Client: The target is a DUF1292 domain-containing protein from Tumebacillus: MRNEIGLMEENLDNLVGQQLHLEINDQGVFDYDIVKLFAVNNTRYLLAQRLSDEREGYLMKLDDLGDDWYTLRDIEDDAEWEAVRAASEYTGVLHR

The starting antibody Fv is: VH: QVQLQESGPGLVKPSQTLSLTCSFSGFSPSTGELIMGWIRQPSGKGLEWLAHILSSDDPYYNPSLKSRLTISKDTSKNQVSLKITSVTAADTAVYFCAHLYWLTDTFDYWGQGTLVTVSS VL: DIQMTQSTSSLSASVGDRVTITCRASQSINNYLNWYQQKPGKAVKLLIYYTSKLKSGVPSRFSGSGSGTDYTLTISSLQQEDFATYFCQQYYDIPLTFGQGTKLEIK

The predicted pose of the binder on its target:
């Protein structure tokens, strides 16, 4: 199941600390806190932490819809996911 | 059960190179996803971050010390190492290794530390 | 470099007291702040991350708050095992930096 959430550009500055309700395949719906916002090659991503299990992270992509709208959605390409996962380790290096 | 243990020389003479090793275990599922770092504390003083090394083996160093520091990781041995060249009395401290958790940017597990004294 | 200042180096309190420890950053750090506890002879322990999130296994009497440059750690009802030194740490930018520590002592 894909998770998709529409966002306006003006809402992006306050994303960290907000909650997401995400459907996780074959497990159900879980609450996540957004803990990082960062960029790789001019595309923005976020990292969220599951409230019920602090060790469970989730990566999402901010897809540009035009007219200052974005959608949060899953990273479907495995190579992209791996690159973004690696980039998420850079503290203070990536765009915030 | 996560375990971190520092090993060091105890005593080092000025101008020499200080070499430290941290053995780590109990991280699941893979040591290839680990970020390890070094933090020191002079007696009665605060904590100073020295370096950490990413899962990719890309190092990050405290800029004030960068020219003297080398961090490396050997995942086949479950070890992370730090070298500090040209030591002086100012390098006398307890040296901690710690795990940096990528999801939260936290030093979530620390060793007990090893004292290194720089003296003639 | 971002300097972290804990203006109180030592604080005396009794079991059952409410204790507040403060930390100030030299610039805004957007809530990228952790709190640690250090006891002699023991490994340093993470308490709070991202200003207010409680690490799993840490008692609920610990809480964190703040924004911008000003942050606090609060212990709502002090216990015997809470006498220790507490450090704040920012992760907004490299180098990662710690406050000087606040030692909490028995009154």
């Amino acid at each position: 199941m894909r998770n998709e959430i529409g966002l306006m550009e003006e809402n992006l500055d306050n994303l960290v600390g907000q909650q997401l309700h995400l459907e996780i395949n074959d497990q159900g719906v879980f609450d996540y806190d957004i803990v990082k916002l960062f960029a790789v090659n001019n595309t923005r991503y976020l990292l969220a932490q599951r409230l019920s299990d602090e060790r469970e992270g989730y990566l999402m992509k901010l897809d540009d819809l035009g007219d200052d709208w974005y959608t949060l959605r899953d990273i479907e390409d495995d190579a992209e996911w791996e690159a973004v996962r690696a980039a998420s380790e850079y503290t203070g290096v990536l765009h915030r | 059960q996560v375990q971190l243990q520092e090993s060091g020389p105890g005593l080092v003479k000025p101008s020499q190179t200080l070499s430290l090793t941290c053995s780590f275990s109990g991280f699941s599922p893979s040591t290839g996803e680990l970020i390890m770092g070094w933090i020191r504390q002079p007696s009665g003083k605060g904590l100073e971050w020295l370096a950490h090394i990413l899962s990719s083996d890309d190092p990050y160093y405290n800029p004030s010390l960068k020219s003297r520091l080398t961090i490396s990781k050997d995942t086949s041995k479950n070890q992370v190492s730090l070298k500090i060249t040209s030591v002086t009395a100012a390098d006398t401290a307890v040296y901690f290794c710690a795990h940096l958790y990528w999801l939260t940017d936290t030093f979530d597990y620390w060793g007990q530390g090893t004292l290194v004294t720089v003296s003639s | 470099d971002i300097q972290m200042t804990q203006s109180t180096s030592s604080l005396s309190a009794s079991v059952g007291d409410r204790v507040t420890i403060t930390c100030r950053a030299s610039q805004s750090i957007n809530n990228y702040l952790n709190w640690y506890q250090q006891k002699p002879g023991k490994a340093v322990k993470l308490l709070i991350y991202y200003t207010s999130k409680l690490k799993s296994g840490v008692p609920s009497r610990f809480s964190g708050s703040g924004s911008g440059t000003d942050y606090t750690l609060t212990i709502s009802s002090l216990q015997q095992e809470d006498f220790a030194t507490y450090f704040c740490q920012q992760y907004y930018d490299i180098p990662l930096t710690f406050g000087q520590g606040t030692k909490l002592e028995i009154k």

Consultant: All structures and effects described here are computational predictions of the binding interface, not measurements.

Client: Numbering each chain sequentially, what does VH E33R do?

Consultant: It is predicted to be deleterious. VH Glu33, in CDR-H1, only grazes the target's Arg85 and Glu89. The variant has no reliable pose, and such marginal contacts do not explain the loss.

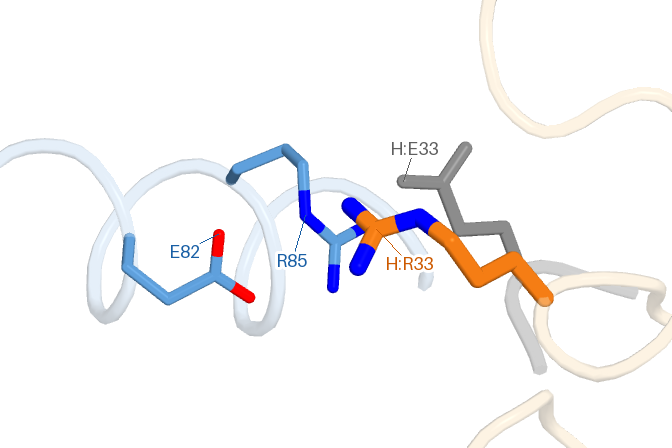
VH E33R near target Glu82 and Arg85, with the old side chain gray, the new one orange and target residues blue. These views use one predicted model apiece and draw its polar contacts as dashes; the description keeps to bonds found in a majority of the models.

Client: What about VH S55N?

Consultant: Predicted affinity decreases sharply. VH Ser55, in CDR-H2, makes backbone and side-chain hydrogen bonds to Glu89 on a target helix. Asparagine may be too long to keep that geometry, though the variant cannot be placed with confidence.

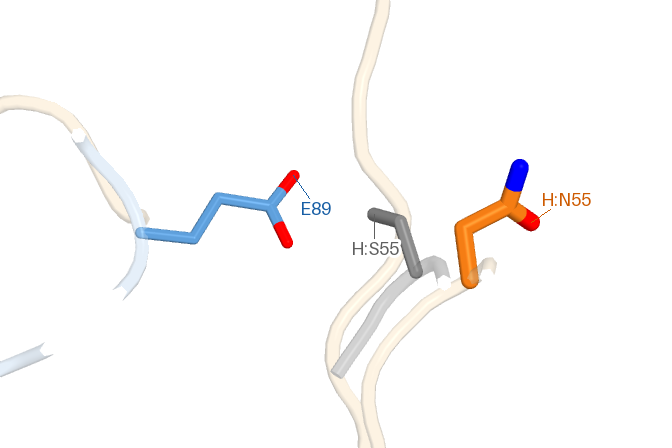
VH S55N overlaid on the parent pose, beside target Glu89.

Client: And VH W102E + VL Y49H?

Consultant: The pair is predicted to impair binding severely. VH Trp102, in CDR-H3, rests against target Leu47, Arg85 and Ser88, with a backbone hydrogen bond to Lys36. The framework residue VL Tyr49 touches and hydrogen-bonds to target Gln49. No dependable pose emerges. Losing aromatic surface is a plausible cause, but this step cannot apportion the blame.

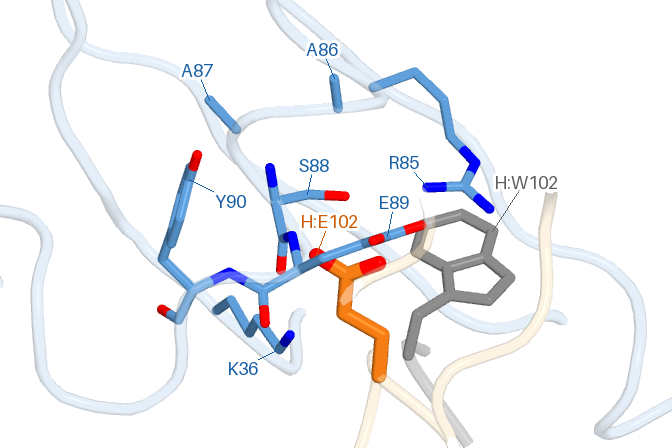
VH W102E overlaid on the parent pose, near target Lys36, Arg85 and Ser88.

Client: How does VH Y60R + VL Y91H fare?

Consultant: It is predicted to be strongly deleterious. VH Tyr60 lies against target Tyr90, and VL Tyr91 against neighboring Thr91. More polar replacements may cover this target loop poorly, but their placement is uncertain and neither is tested alone.

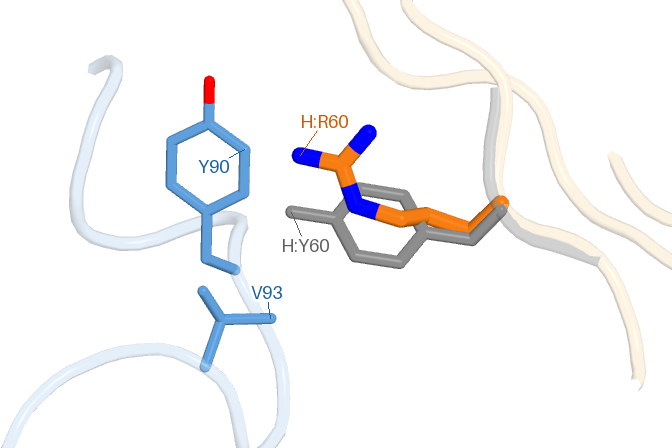
VH Y60R overlaid on the parent pose, near target Tyr90 and Val93.

Client: What happens with VL Y49L?

Consultant: Predicted affinity falls steeply, and the complex has no clear arrangement. Leucine cannot reproduce the tyrosine's hydrogen bond to target Gln49, which suggests that this position needs a polar group with reach.

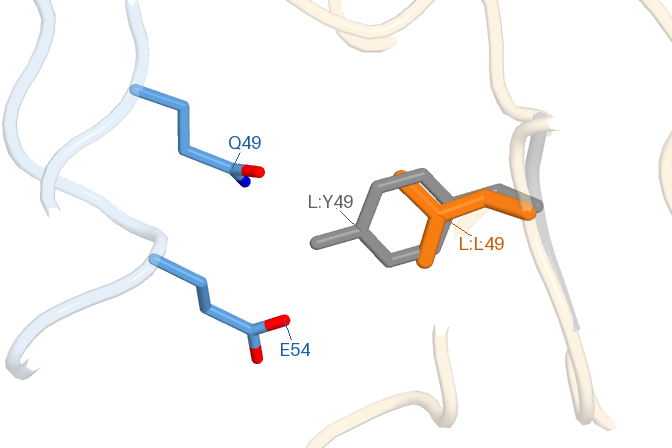
VL Y49L overlaid on the parent pose, near target Gln49 and Glu54.

Client: And VH D58E + VL Y49R?

Consultant: This step is predicted to improve binding, and both mutations enter the parent sequence. VH Asp58 hardly reaches target Tyr90, whereas the longer glutamate hydrogen-bonds to it. VL Arg49 keeps a hydrogen bond to target Gln49 and adds a salt bridge to Asp33, both on strands.

Nearby, VL Tyr50 gains a hydrogen bond to the backbone of target Val16 and contact with Gly17, while VL Lys53 loses its packing against target Asp33. Both longer side chains make new polar bonds, so neither can take sole credit.

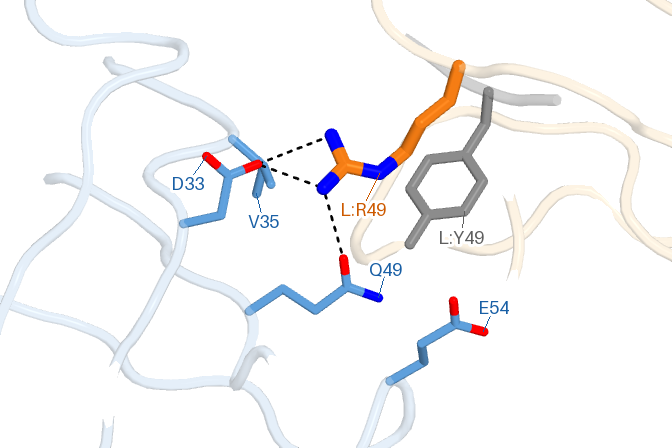
VL Y49R among target Asp33, Val35, Gln49 and Glu54.

Client: What does VH D105Y do?

Consultant: It is predicted to impair binding greatly. VH Asp105, in CDR-H3, forms a salt bridge with target Lys36 and touches Thr91. Tyrosine removes the charge and adds bulk. Either could matter, and there is no trustworthy pose to distinguish them.

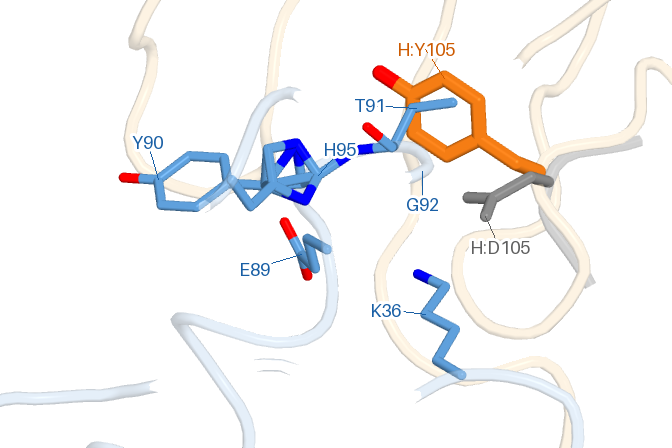
VH D105Y overlaid on the parent pose, near target Lys36 and Thr91.

Client: How about VH E33K?

Consultant: The prediction is neutral, so the parent sequence stays. In this parent, VH Glu33 lies against target Arg85 and forms a salt bridge with it, while lysine only brushes it. That bridge apparently contributes little overall.

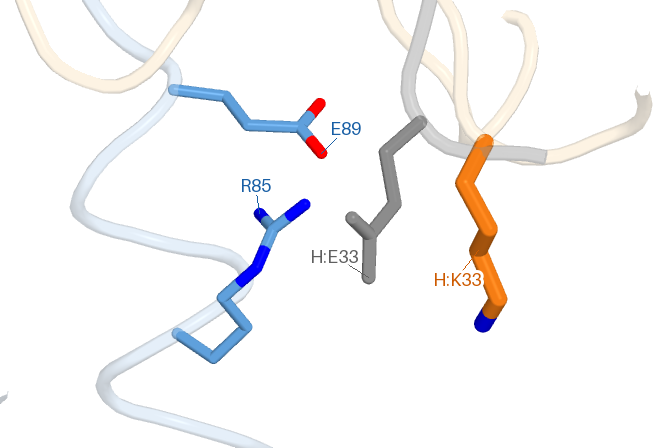
VH E33K beside target Arg85 and Glu89.

Client: And VL S56K?

Consultant: Predicted affinity decreases. VL Ser56, in CDR-L2, sits against target Glu54 and makes a backbone hydrogen bond to it. Lysine keeps only a glancing contact despite its complementary charge, so close fit seems to matter more here.

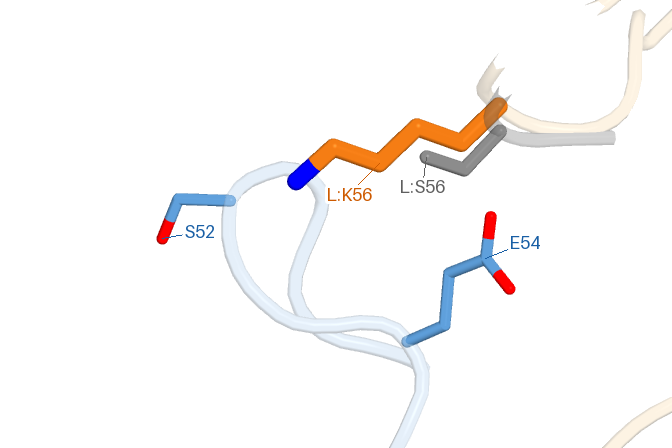
VL S56K beside target Ser52 and Glu54.

Client: What is the effect of VH S55H?

Consultant: It is predicted to be highly deleterious, with no reliable pose. Like asparagine, histidine can form hydrogen bonds but is larger than serine. Both results suggest that the bonds to target Glu89 depend on a small side chain.

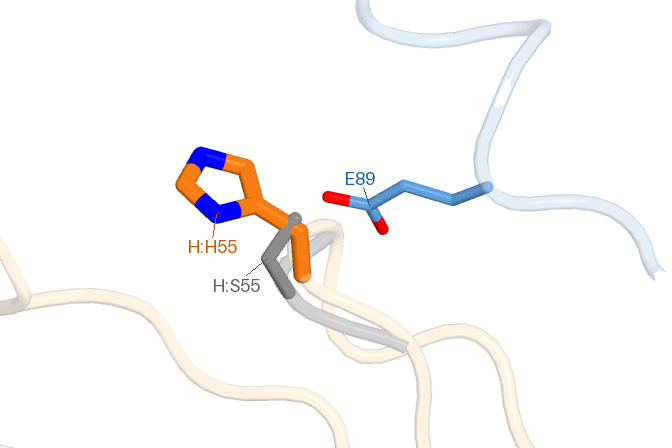
VH S55H overlaid on the parent pose, beside target Glu89.

Client: What about VL D93T?

Consultant: Predicted affinity is essentially unchanged, and the mutation is not kept. In CDR-L3, aspartate skims target Leu94, and threonine skims Gly92, as befits a peripheral position.

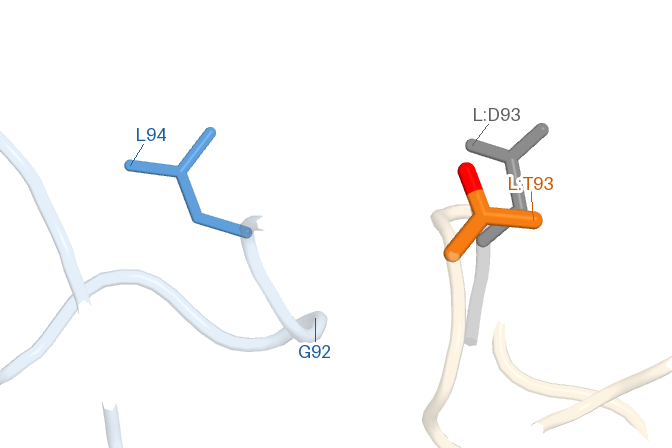
VL D93T near target Gly92 and Leu94.

Client: And VH W102I?

Consultant: A large decrease in affinity is predicted. Isoleucine is hydrophobic but probably too small to span target Leu47, Arg85 and Ser88 as tryptophan does. Its pose is uncertain, but this single mutation suggests that the broad ring matters in its own right.

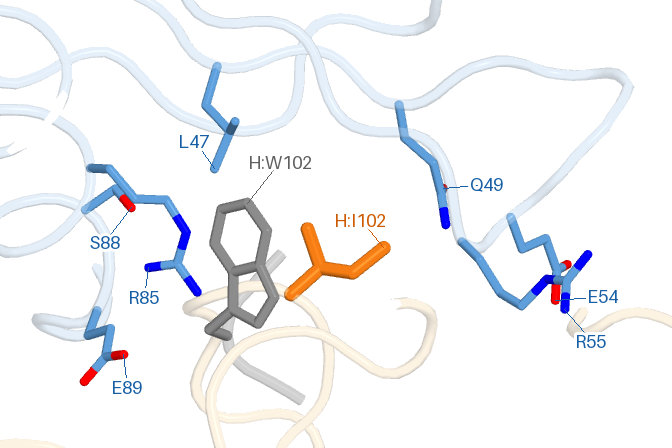
VH W102I overlaid on the parent pose, near target Leu47, Arg85 and Ser88.

Client: How does VH L103I fare?

Consultant: It is predicted to be beneficial and joins the parent sequence. Leucine contacts target Leu47, Gln49 and Gly57. Isoleucine retains the first two, while VH Glu33 stops packing against target Arg85. Branching nearer the backbone may suit this strand surface, but the contacts alone do not explain the gain.

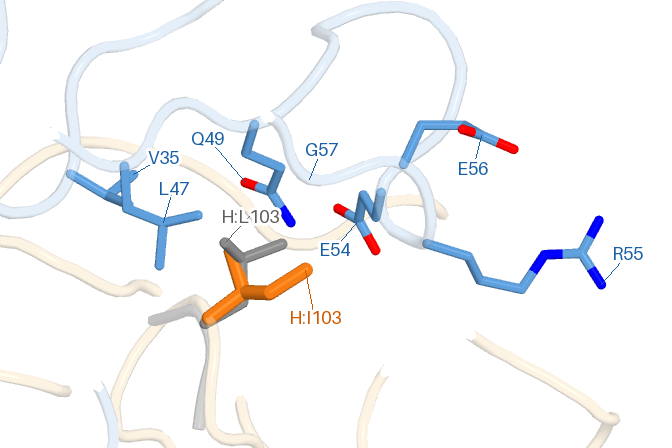
VH L103I near target Leu47, Gln49 and Gly57.

Client: What does VH Y101F do?

Consultant: Predicted affinity increases, and the mutation is carried forward. In the parent, VH Tyr101 hydrogen-bonds to the backbone of target Glu54. Phenylalanine lacks the hydroxyl and rests against that residue instead. VL Tyr50 also loses its hydrogen bond to target Val16 and its contact with Gly17. The ring may settle better without a hydroxyl to satisfy.

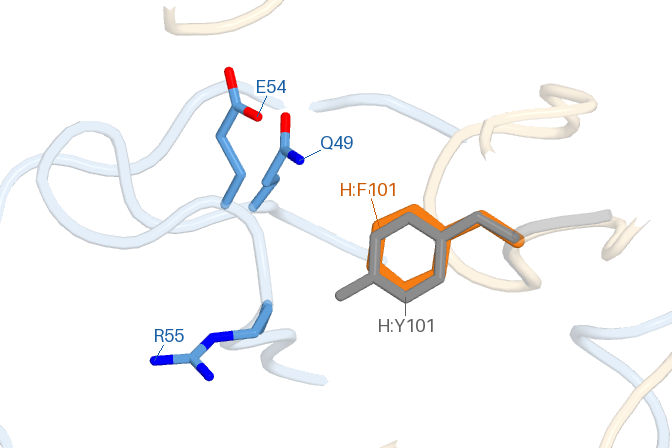
VH Y101F beside target Gln49, Glu54 and Arg55.

Client: And VL K53L?

Consultant: It is predicted to impair binding. VL Lys53 forms a salt bridge with target Asp33, whereas leucine finds no lasting partner. The bridge from VL Arg49 to target Asp33 also disappears, as do the bonds from VL Lys55 and Ser56 to target Glu54. The lysine may help position this whole stretch.

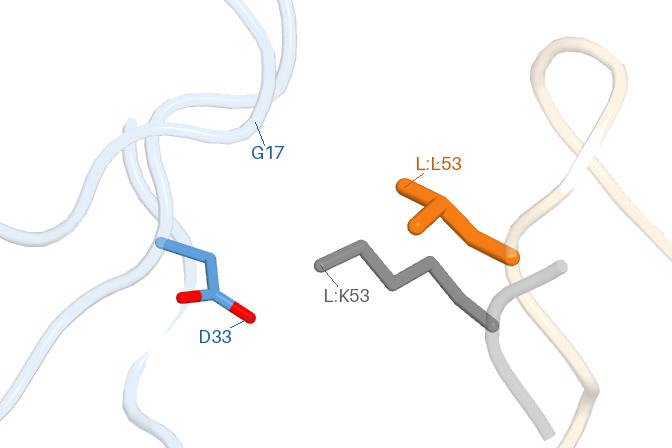
VL K53L near target Gly17 and Asp33.

Client: What happens with VH I103W?

Consultant: The mutation is predicted to be deleterious. In this parent, isoleucine touches target Leu47, Gln49 and Gly57, and tryptophan adds Arg55 and Glu56. CDR-H2 also gains contacts with target Leu94 and His95. However, VH Ile35 loses its packing against target Glu89, VH Ser55 its backbone bond to that residue, and VH Trp102 its contact with target Arg85. The bulk seems to shift the binder away from the helix.

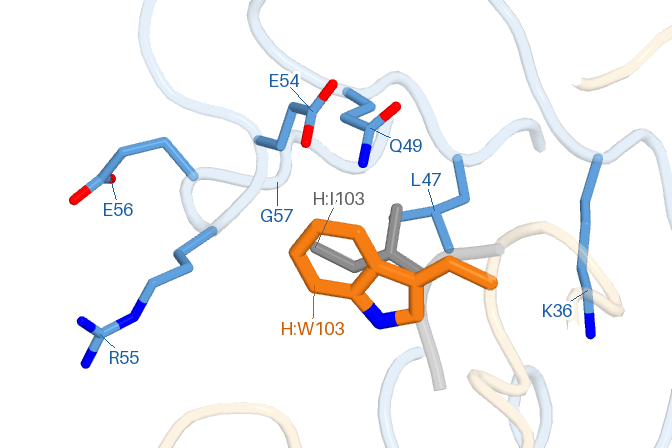
VH I103W among target Leu47, Gln49, Arg55, Glu56 and Gly57.

Client: Which sequence ranks best overall?

Consultant: The one carrying VH D58E + Y101F + L103I and VL Y49R. Its predicted binding is far better than the starting design's, with moderate confidence in the modelled interface: VH: QVQLQESGPGLVKPSQTLSLTCSFSGFSPSTGELIMGWIRQPSGKGLEWLAHILSSDEPYYNPSLKSRLTISKDTSKNQVSLKITSVTAADTAVYFCAHLFWITDTFDYWGQGTLVTVSS VL: DIQMTQSTSSLSASVGDRVTITCRASQSINNYLNWYQQKPGKAVKLLIRYTSKLKSGVPSRFSGSGSGTDYTLTISSLQQEDFATYFCQQYYDIPLTFGQGTKLEIK

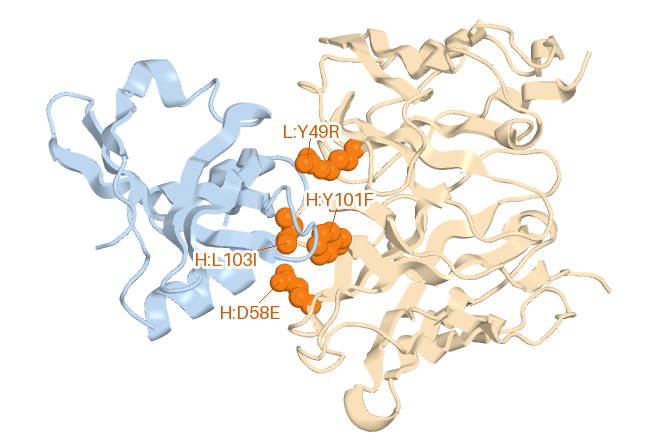
The final complex, with the target pale blue, the binder pale orange and the mutated side chains as orange spheres.

Client: What does this target want from a binder?

Consultant: In CDR-H3, the predictions favor closely fitted hydrophobic side chains: VH Trp102 across target Leu47, Arg85 and Ser88, compact VH Ile103 against target Leu47 and Gln49, and VH Phe101 against target Glu54.

Around these, they favor matched polar partners. Acidic VH Asp105 meets target Lys36, and small VH Ser55 meets target Glu89. Basic VL Lys53 and Lys55 face target Asp33 and Glu54, with small VL Ser56 alongside. VL Arg49 and VH Glu58, supported only as a pair, reach target Asp33 and Tyr90, respectively.

The predictions argue against enlarging either serine, shrinking VH Trp102, putting tryptophan at VH 103 or tyrosine at VH 105, and placing leucine at VL 49 or 53. Extra contacts are not expected to help if they displace the ones carrying the interface.